The starting design is a 65-residue helical minibinder that lies against a largely helical patch of 50S ribosomal protein L22 from Katanobacteria.

Target sequence: MNNEVVIKSKYMNAKVSMSKAIDIARFVRGMRVADALNFLHYNKRKASDIIFETLKSAIANASHNYKVESKDLFVQDVLLGPGHTRKWRRFAAKGRTNQLLRRTSNVTVILGVSSPKLEKKEATNE

Starting binder: SEVDKLSPAEARSMLLPFLPRARRMHGRFRRIYRLVRSGRASDAEVRRYFKRLLAYFNGEDDDHQ

Backbone model:
Amino acid sequence: MNNEVVIKSKYMNAKVSMSKAIDIARFVRGMRVADALNFLHYNKRKASDIIFETLKSAIANASHNYKVESKDLFVQDVLLGPGHTRKWRRFAAKGRTNQLLRRTSNVTVILGVSSPKLEKKEATNE
Amino acid sequence: SEVDKLSPAEARSMLLPFLPRARRMHGRFRRIYRLVRSGRASDAEVRRYFKRLLAYFNGEDDDHQ
């Protein structure tokens, strides 16, 4: 299995928690990229915007690096992992400062290729 | 409102691929899928179902009812 094409893109430390992104990630997994883009475009959550941008980057990587058209691509996986935790201060009464924690997430979109023609083109003539 | 800018044909074509997966997540989408797939859903119903699917993922209330 070492010869499979893996097309991916990553969005580091997105200002969204994993819990808010997980349902969207699970839903678009397995969709053709056109269908996933449509869903993410109409969904108004911040998590959808981040996954949308990451998916667009992965599609561009596929076209640029492997000459694979978007019609031949599907969302193989959307992986979520913890990113940096941001510390914010908010002014509190009596001059005290409350520390607030803001979670971030690392988003990885992995694309698969559904066309077998790419494998035939790499067949050797030896 | 973004859904309201779609033609009825566009709304059907965009919604229909979502429904097989949505029906596995919640039973309400099983009935919706059958209605849209069979062509029994009106144009207004298709737009409403699309908005309902989006609201499910947004955690929004159903203020259209």
């Amino acid at each position: 299995m070492n010869n499979e094409v893996v097309i991916k893109s990553k969005y580091m430390n997105a200002k969204v928690s994993m819990s808010k992104a997980i349902d969207i990630a699970r839903f678009v997994r397995g969709m053709r990229v056109a269908d996933a883009l449509n869903f993410l475009h109409y969904n108004k959550r911040k998590a959808s915007d981040i996954i949308f941008e990451t998916l667009k980057s992965a599609i561009a990587n596929a076209s640029h690096n492997y000459k694979v058209e978007s019609k031949d691509l599907f969302v193989q996986d959307v992986l979520l992992g913890p990113g940096h935790t941001r510390k914010w201060r908010r002014f509190a009464a009596k001059g005290r400062t409350n520390q607030l924690l803001r979670r971030t997430s690392n988003v990885t979109v992995i694309l698969g290729v559904s066309s077998p023609k790419l494998e035939k083109k790499e067949a050797t003539n030896e | 409102s973004e859904v309201d800018k779609l033609s009825p044909a566009e709304a059907r074509s965009m919604l229909l691929p979502f429904l097989p997966r949505a029906r596995r997540m919640h039973g309400r989408f099983r009935r919706i899928y059958r209605l849209v797939r069979s062509g029994r859903a009106s144009d207004a119903e298709v737009r409403r179902y699309f908005k309902r699917l989006l609201a499910y993922f947004n955690g929004e209330d159903d203020d259209h009812q």

The binder's first helix sets F18 among target F27, M31, D35, N38 and F39, while binder R21, A22 and M25 gather around target F27. From the third helix, L54 and F57 meet target F39. Binder E2, V3, L6, M14, F50 and L54 surround target Y42.

Every structure and outcome here comes from prediction, with no affinity measured. Each variant is compared with the parent sequence, meaning the best design up to that point, and swaps always refer to the binder.

## Variant 1: L54E

Problem: L54, in the third helix, rests against target F39 and Y42. How does L54E affect the predicted thermodynamic favourability of binding?

Solution: It goes down sharply, and the parent stays. No reliable pose emerges. Leucine offers both aromatic rings a nonpolar surface, whereas glutamate would probably have to bury a charge between them.

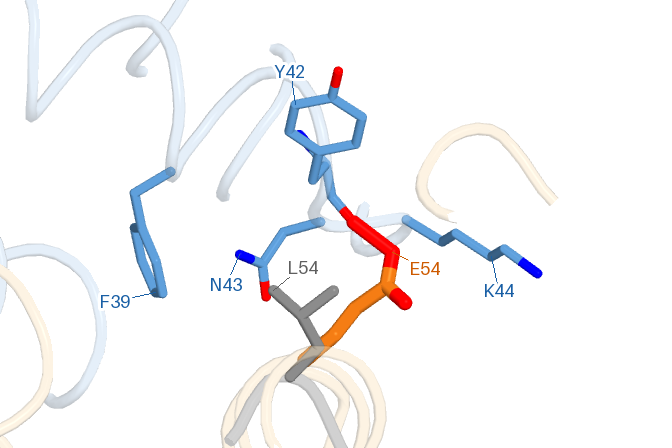
L54E is shown with target F39, Y42, N43 and K44, with the old side chain gray, the new one orange and target residues blue. Dashes in these pictures mark polar contacts in a single prediction; the text follows the consensus of the predictions, so the two can differ.

## Variant 2: V3G/F50Y

Problem: V3, in the opening loop, and F50, in the third helix, both touch target Y42. Would replacing the parent with V3G/F50Y improve our predicted hit?

Solution: No, it is a large setback and is discarded. The binder cannot be placed with confidence. Glycine removes a nonpolar side chain and tyrosine adds a hydroxyl that needs room and a partner, so either could disturb the fit around target Y42.

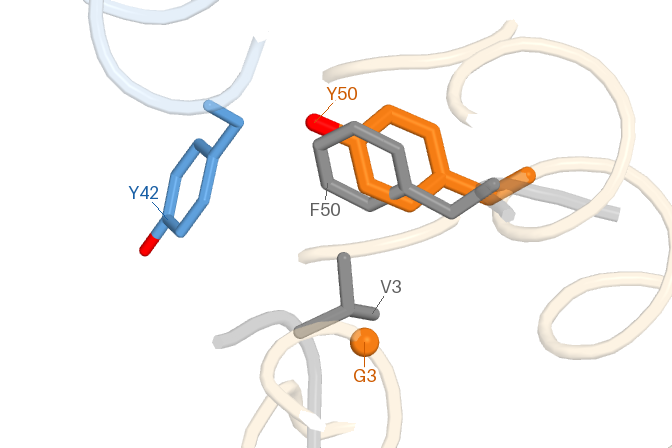
V3G/F50Y is shown with target Y42.

## Variant 3: H26S

Problem: H26 sits in a binder loop and has no lasting contact with the target. I'm curious whether H26S leaves the target bound more firmly in the model.

Solution: Yes, more firmly in the prediction, and H26S joins the parent sequence. Serine makes no steady contact either, but binder F57 now reaches target I24. A small residue may let the helices settle differently, though the contacts do not establish this.

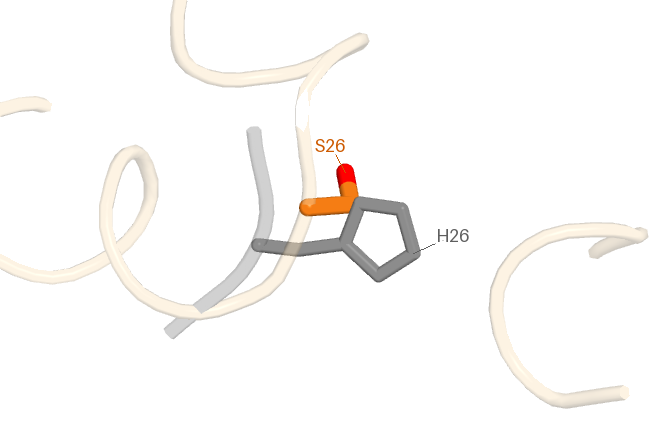
H26S is shown, with no target residue near enough to draw.

## Variant 4: R21Q/M25V

Problem: In the first helix, R21 lies against target F27, G30 and M31 and hydrogen-bonds to the backbone of target R29 and G30. M25 touches target F27. So if I introduce R21Q/M25V, does predicted binding go down?

Solution: Yes, it drops, and the parent is retained. Q21 keeps target F27, M31 and the bond to R29 but loses G30, while V25 still touches target F27. A shorter, neutral side chain may suit those backbone carbonyls less well, and valine is a poorer helix former than methionine. Either swap could be responsible.

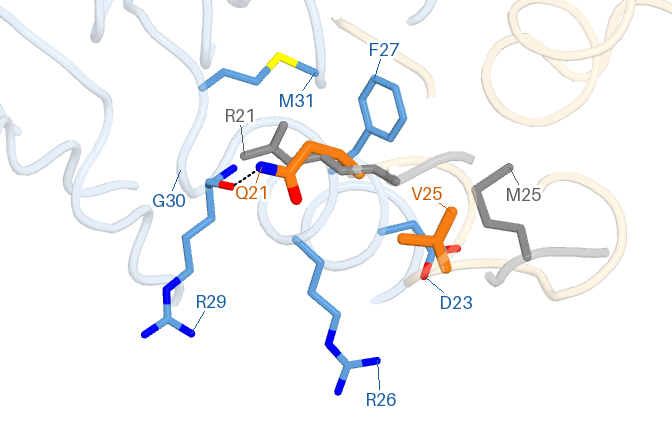
R21Q/M25V is shown with target D23, R26, F27, R29, G30 and M31.

## Variant 5: L54R/N58D

Problem: L54 now contacts target F39, Y42 and N43, and N58, one turn further along, meets target R45. Can you tell me whether L54R/N58D improves or worsens predicted binding?

Solution: It worsens it greatly and is set aside, with no trustworthy pose to inspect. Aspartate might seem a natural partner for target R45, but its effect cannot be separated here. Together with L54E, the result suggests that position 54 dislikes charge of either sign.

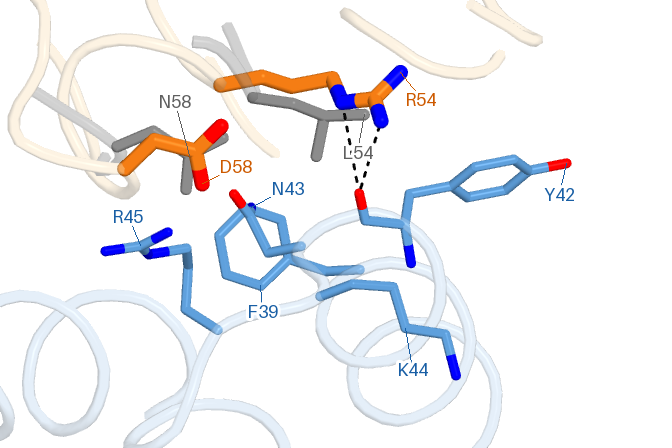
L54R/N58D is shown with target F39, Y42, N43, K44 and R45.

## Variant 6: R21K/I32Y/N58R/D63E

Problem: R21 binds the target backbone at R29 and G30, and N58 touches target R45. I32, in the second helix, and D63, in the tail, have no steady target contacts. Comment on whether R21K/I32Y/N58R/D63E favours or disfavours modelled binding.

Solution: It favours predicted binding, and all four swaps are carried forward. K21 lies against target F27 and hydrogen-bonds to the backbone of target R26 and R29. R58 stays against target R45 and adds a backbone hydrogen bond to it, while Y32 and E63 remain off the interface. Lysine preserves a long, positive donor suited to carbonyl oxygens, which may help, but no single swap can take the credit.

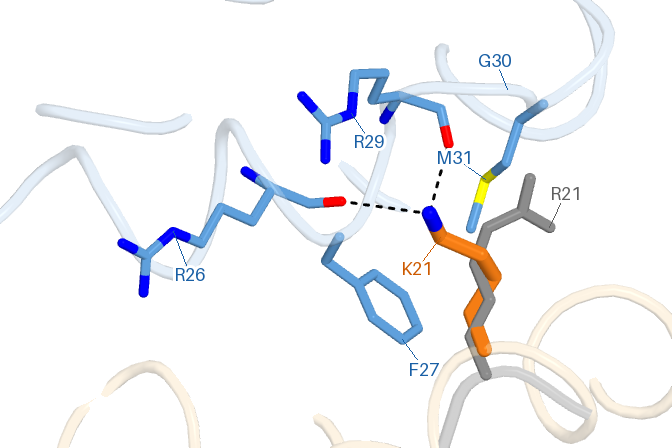
R21K is shown with target R26, F27, R29, G30 and M31.

## Variant 7: L6H

Problem: L6, in the opening loop, leans on target Y42. What does L6H do to the computed favourability of binding?

Solution: It falls steeply, so leucine stays. H6 still touches target Y42 and even hydrogen-bonds to it. However, binder E2 loses its salt bridge with target K44, and binder M14 and F18 lose target N38. The polar ring seems to shift the surrounding fit at a cost that the new bond does not repay.

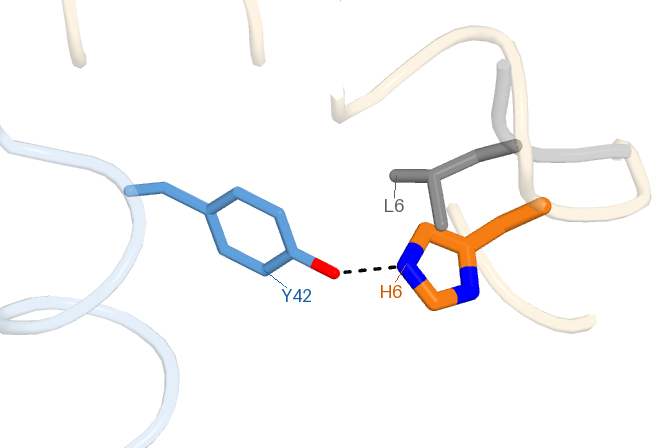
L6H is shown with target Y42.

## Variant 8: D62W

Problem: D62, in the tail, makes no regular contact with the target. Would trading the parent for D62W give a better predicted hit?

Solution: Yes, it is an improvement, and this variant becomes the parent sequence. The tryptophan finds no steady partner on the target either, so the contacts leave the gain unexplained.

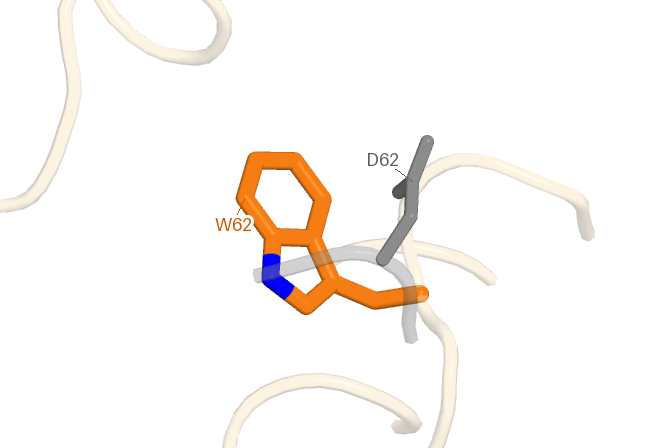
D62W is shown with the old binder laid onto the new pose and no target residue close enough to draw.

## Variant 9: M14Q

Problem: M14, in the first helix, spans target N38 and Y42. I would appreciate your insight on whether M14Q is predicted to hold the target more firmly than the parent does.

Solution: No, less firmly in the model, and methionine is kept. Q14 touches and hydrogen-bonds to target Y42 but loses target N38. As with L6H, a flexible nonpolar side chain appears more useful beside this ring than a polar partner.

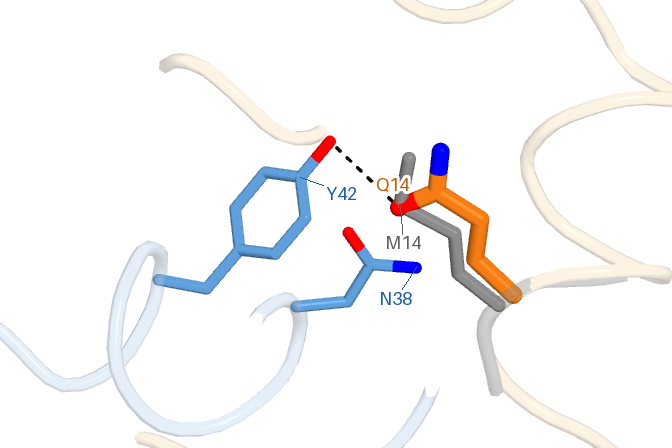
M14Q is shown with target N38 and Y42.

## Variant 10: L6D/L54Y

Problem: L6 touches target Y42, and L54 sits against target F39, Y42 and N43. If I introduce L6D/L54Y, does computed binding go down?

Solution: Yes, it drops a long way, and the parent stands. The prediction settles on no dependable pose. Aspartate puts charge where histidine already fared poorly, and tyrosine may be too bulky for the leucine's place. The pair cannot tell us which matters more.

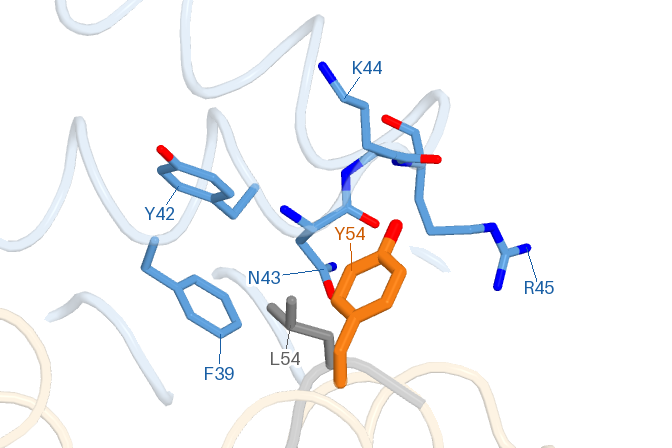
L54Y is shown with target F39, Y42, N43, K44 and R45, with the variant laid onto the earlier design's pose.

## Variant 11: F18N/A22F

Problem: In the first helix, F18 nestles among target F27, M31, D35, N38 and F39, and A22 lies against target F27. Does F18N/A22F improve or worsen predicted binding?

Solution: It worsens it severely and is not kept. The binder's placement becomes uncertain. The swaps move an aromatic ring one turn along the helix, which could both leave a gap at position 18 and crowd target F27 at position 22.

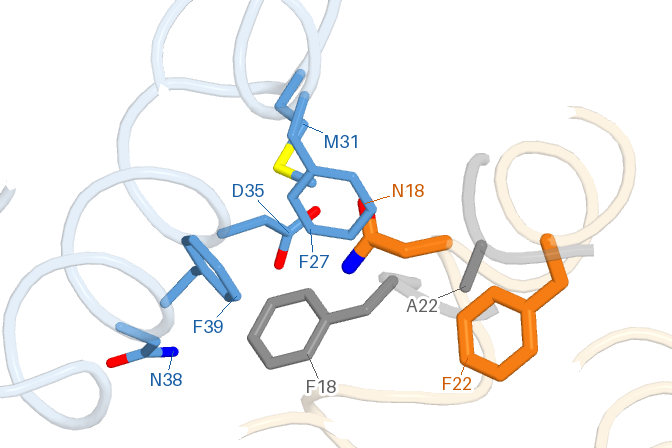
F18N/A22F is shown with target F27, M31, D35, N38 and F39, with the variant laid onto the earlier design's pose.

## Variant 12: L53G

Problem: In the current parent, L53 of the third helix touches target F27 and F39. Comment on whether L53G favours or disfavours binding in the prediction.

Solution: It strongly disfavours predicted binding, so L53 remains. No convincing pose is found. Glycine strips away the nonpolar surface facing those rings and probably loosens the helix that also carries binder L54 and F57.

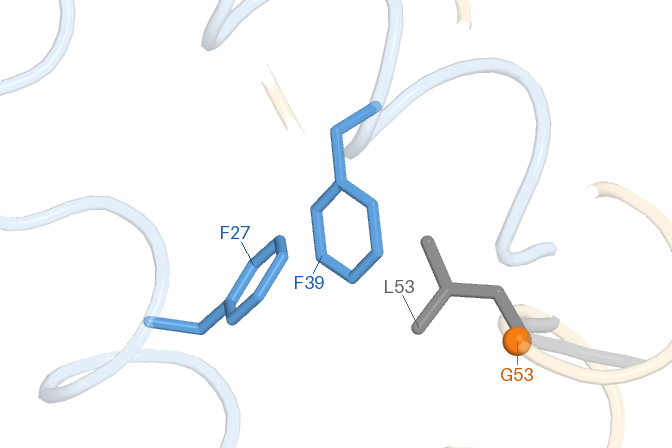
L53G is shown with target F27 and F39.

## Variant 13: V3A/K21E

Problem: V3 now only grazes target Y42, while K21 lies along target F27 and hydrogen-bonds to the backbone of target R26, F27 and R29. How is the predicted favourability of binding affected by V3A/K21E?

Solution: It goes down a great deal, and the parent is unchanged. The model gives no secure pose. Charge reversal is the likelier cause, since glutamate cannot donate hydrogen bonds to backbone carbonyls. Still, both variants that shrink V3 fare badly, so that swap cannot be cleared.

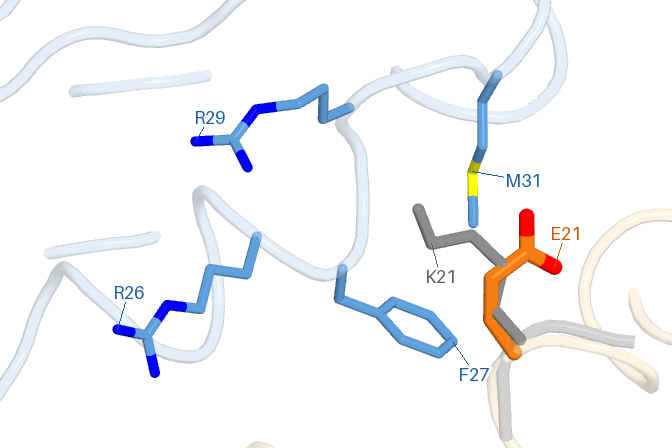
K21E is shown with target R26, F27, R29 and M31, with the variant laid onto the earlier design's pose.

## Variant 14: P17T/L53F/F57M/R58N

Problem: P17 touches target D35, and L53 meets target F27 and F39. F57 contacts target D23, I24, F27 and F39. F57 and R58 each make a backbone hydrogen bond to target R45, and R58 also bonds to the backbone of target Y42 and N43. Would adopting P17T/L53F/F57M/R58N improve our predicted hit?

Solution: No, it is a major setback, and none of the swaps is kept. T17 and F53 retain their predecessors' partners, but M57 loses target D23 and I24, and N58 touches target R45 without the hydrogen bonds. Elsewhere, binder F18, A22 and F50 lose target D35, F27 and Y42, respectively. The interface seems to loosen broadly, with no one swap identifiable as the cause.

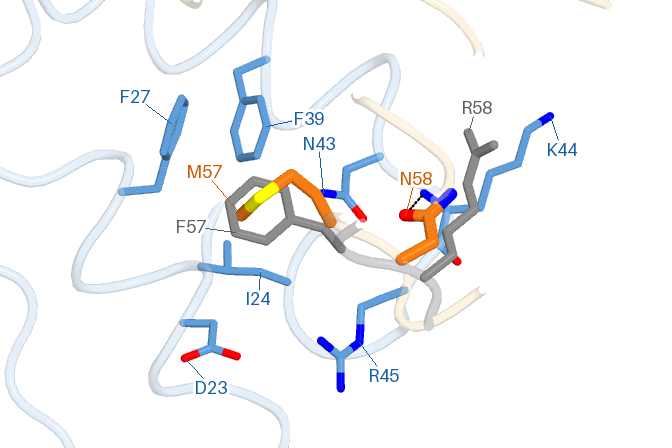
F57M/R58N is shown with target D23, I24, F27, F39, N43, K44 and R45.

## Variant 15: P20E/G27P

Problem: Binder P20, in the first helix, and binder G27, in the second, have no steady target contacts. I'm curious whether P20E/G27P leaves the target more firmly bound in the model.

Solution: Yes, more firmly as predicted, and both swaps enter the parent sequence. Neither new residue makes steady contact, and binder F18 and F57 lose target M31 and I24, respectively, so the contacts do not account for the gain. Removing a proline from within one helix and placing one at the start of another may steady the fold.

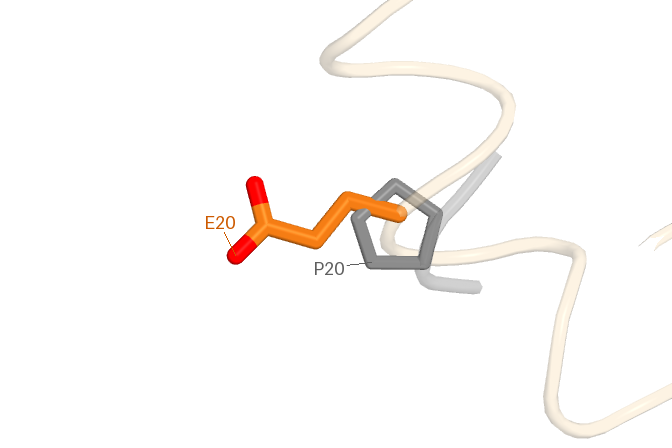
P20E is shown, with no target residue within drawing range.

## Variant 16: F18H

Problem: F18 now sits against target D35, N38 and F39. So if I introduce F18H, does predicted binding go down?

Solution: Yes, it drops, and phenylalanine stays. H18 touches target M31, N38 and F39 and hydrogen-bonds to the backbone of target D35. Consistent with the variant containing F18N, this site appears to prefer a large nonpolar ring to a smaller polar group.

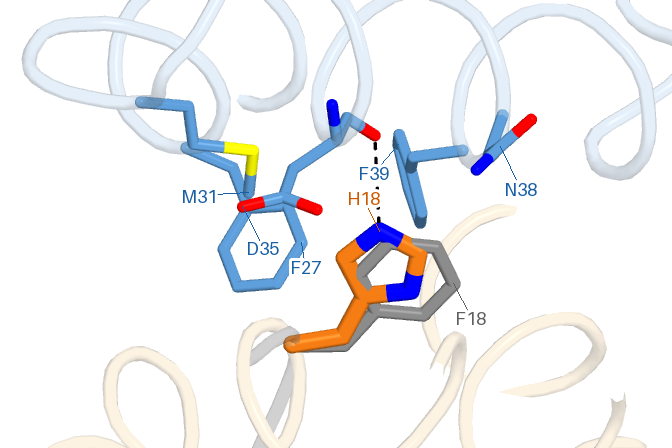
F18H is shown with target F27, M31, D35, N38 and F39.

## The resulting design

The best design overall is variant 15, which carries P20E/R21K/H26S/G27P/I32Y/N58R/D62W/D63E. Its predicted binding is far better than that of the start, and its interface is modelled with confidence.

Final binder: SEVDKLSPAEARSMLLPFLEKARRMSPRFRRYYRLVRSGRASDAEVRRYFKRLLAYFRGEDWEHQ

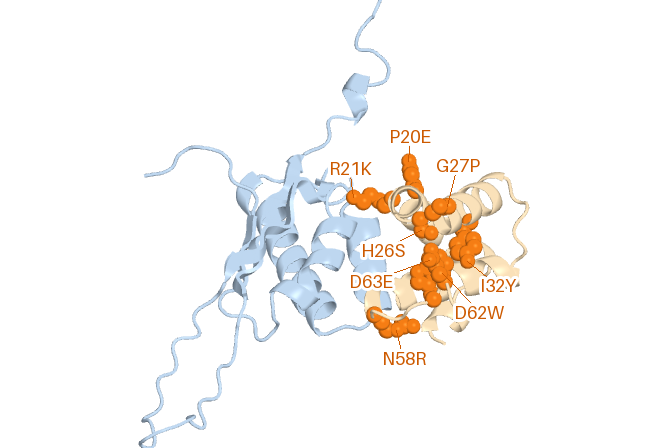
The whole final complex is shown with the target pale blue, the binder pale orange and the side chains that differ from the start as orange spheres.

## What this target wants

The predictions favour nonpolar cover for target F27, F39 and Y42. On the binder, that means leucine at 6 and 54, methionine at 14 and phenylalanine at 18, each supported by a single swap. Leucine at 53 also appears important, although it is not among the final design's steady contacts. Binder A22, M25, F50 and F57 complete the surface, but are changed only in combination with other swaps.

Around the rim, the models favour a long, positive donor at binder position 21 for the target backbone near F27 and R29. The final design also has R58 against target R45, and E2 in a salt bridge with target K44. Several predicted gains come from positions with no steady target contact, namely 26, 62 and the pair 20 and 27, so the rest of the binder deserves attention too.

The predictions argue against charge at 54, glycine at 53 and probably an acid at 21. They also discourage trading nonpolar contact for a hydrogen bond: at binder positions 6, 14 and 18, the new bond forms and predicted binding still falls.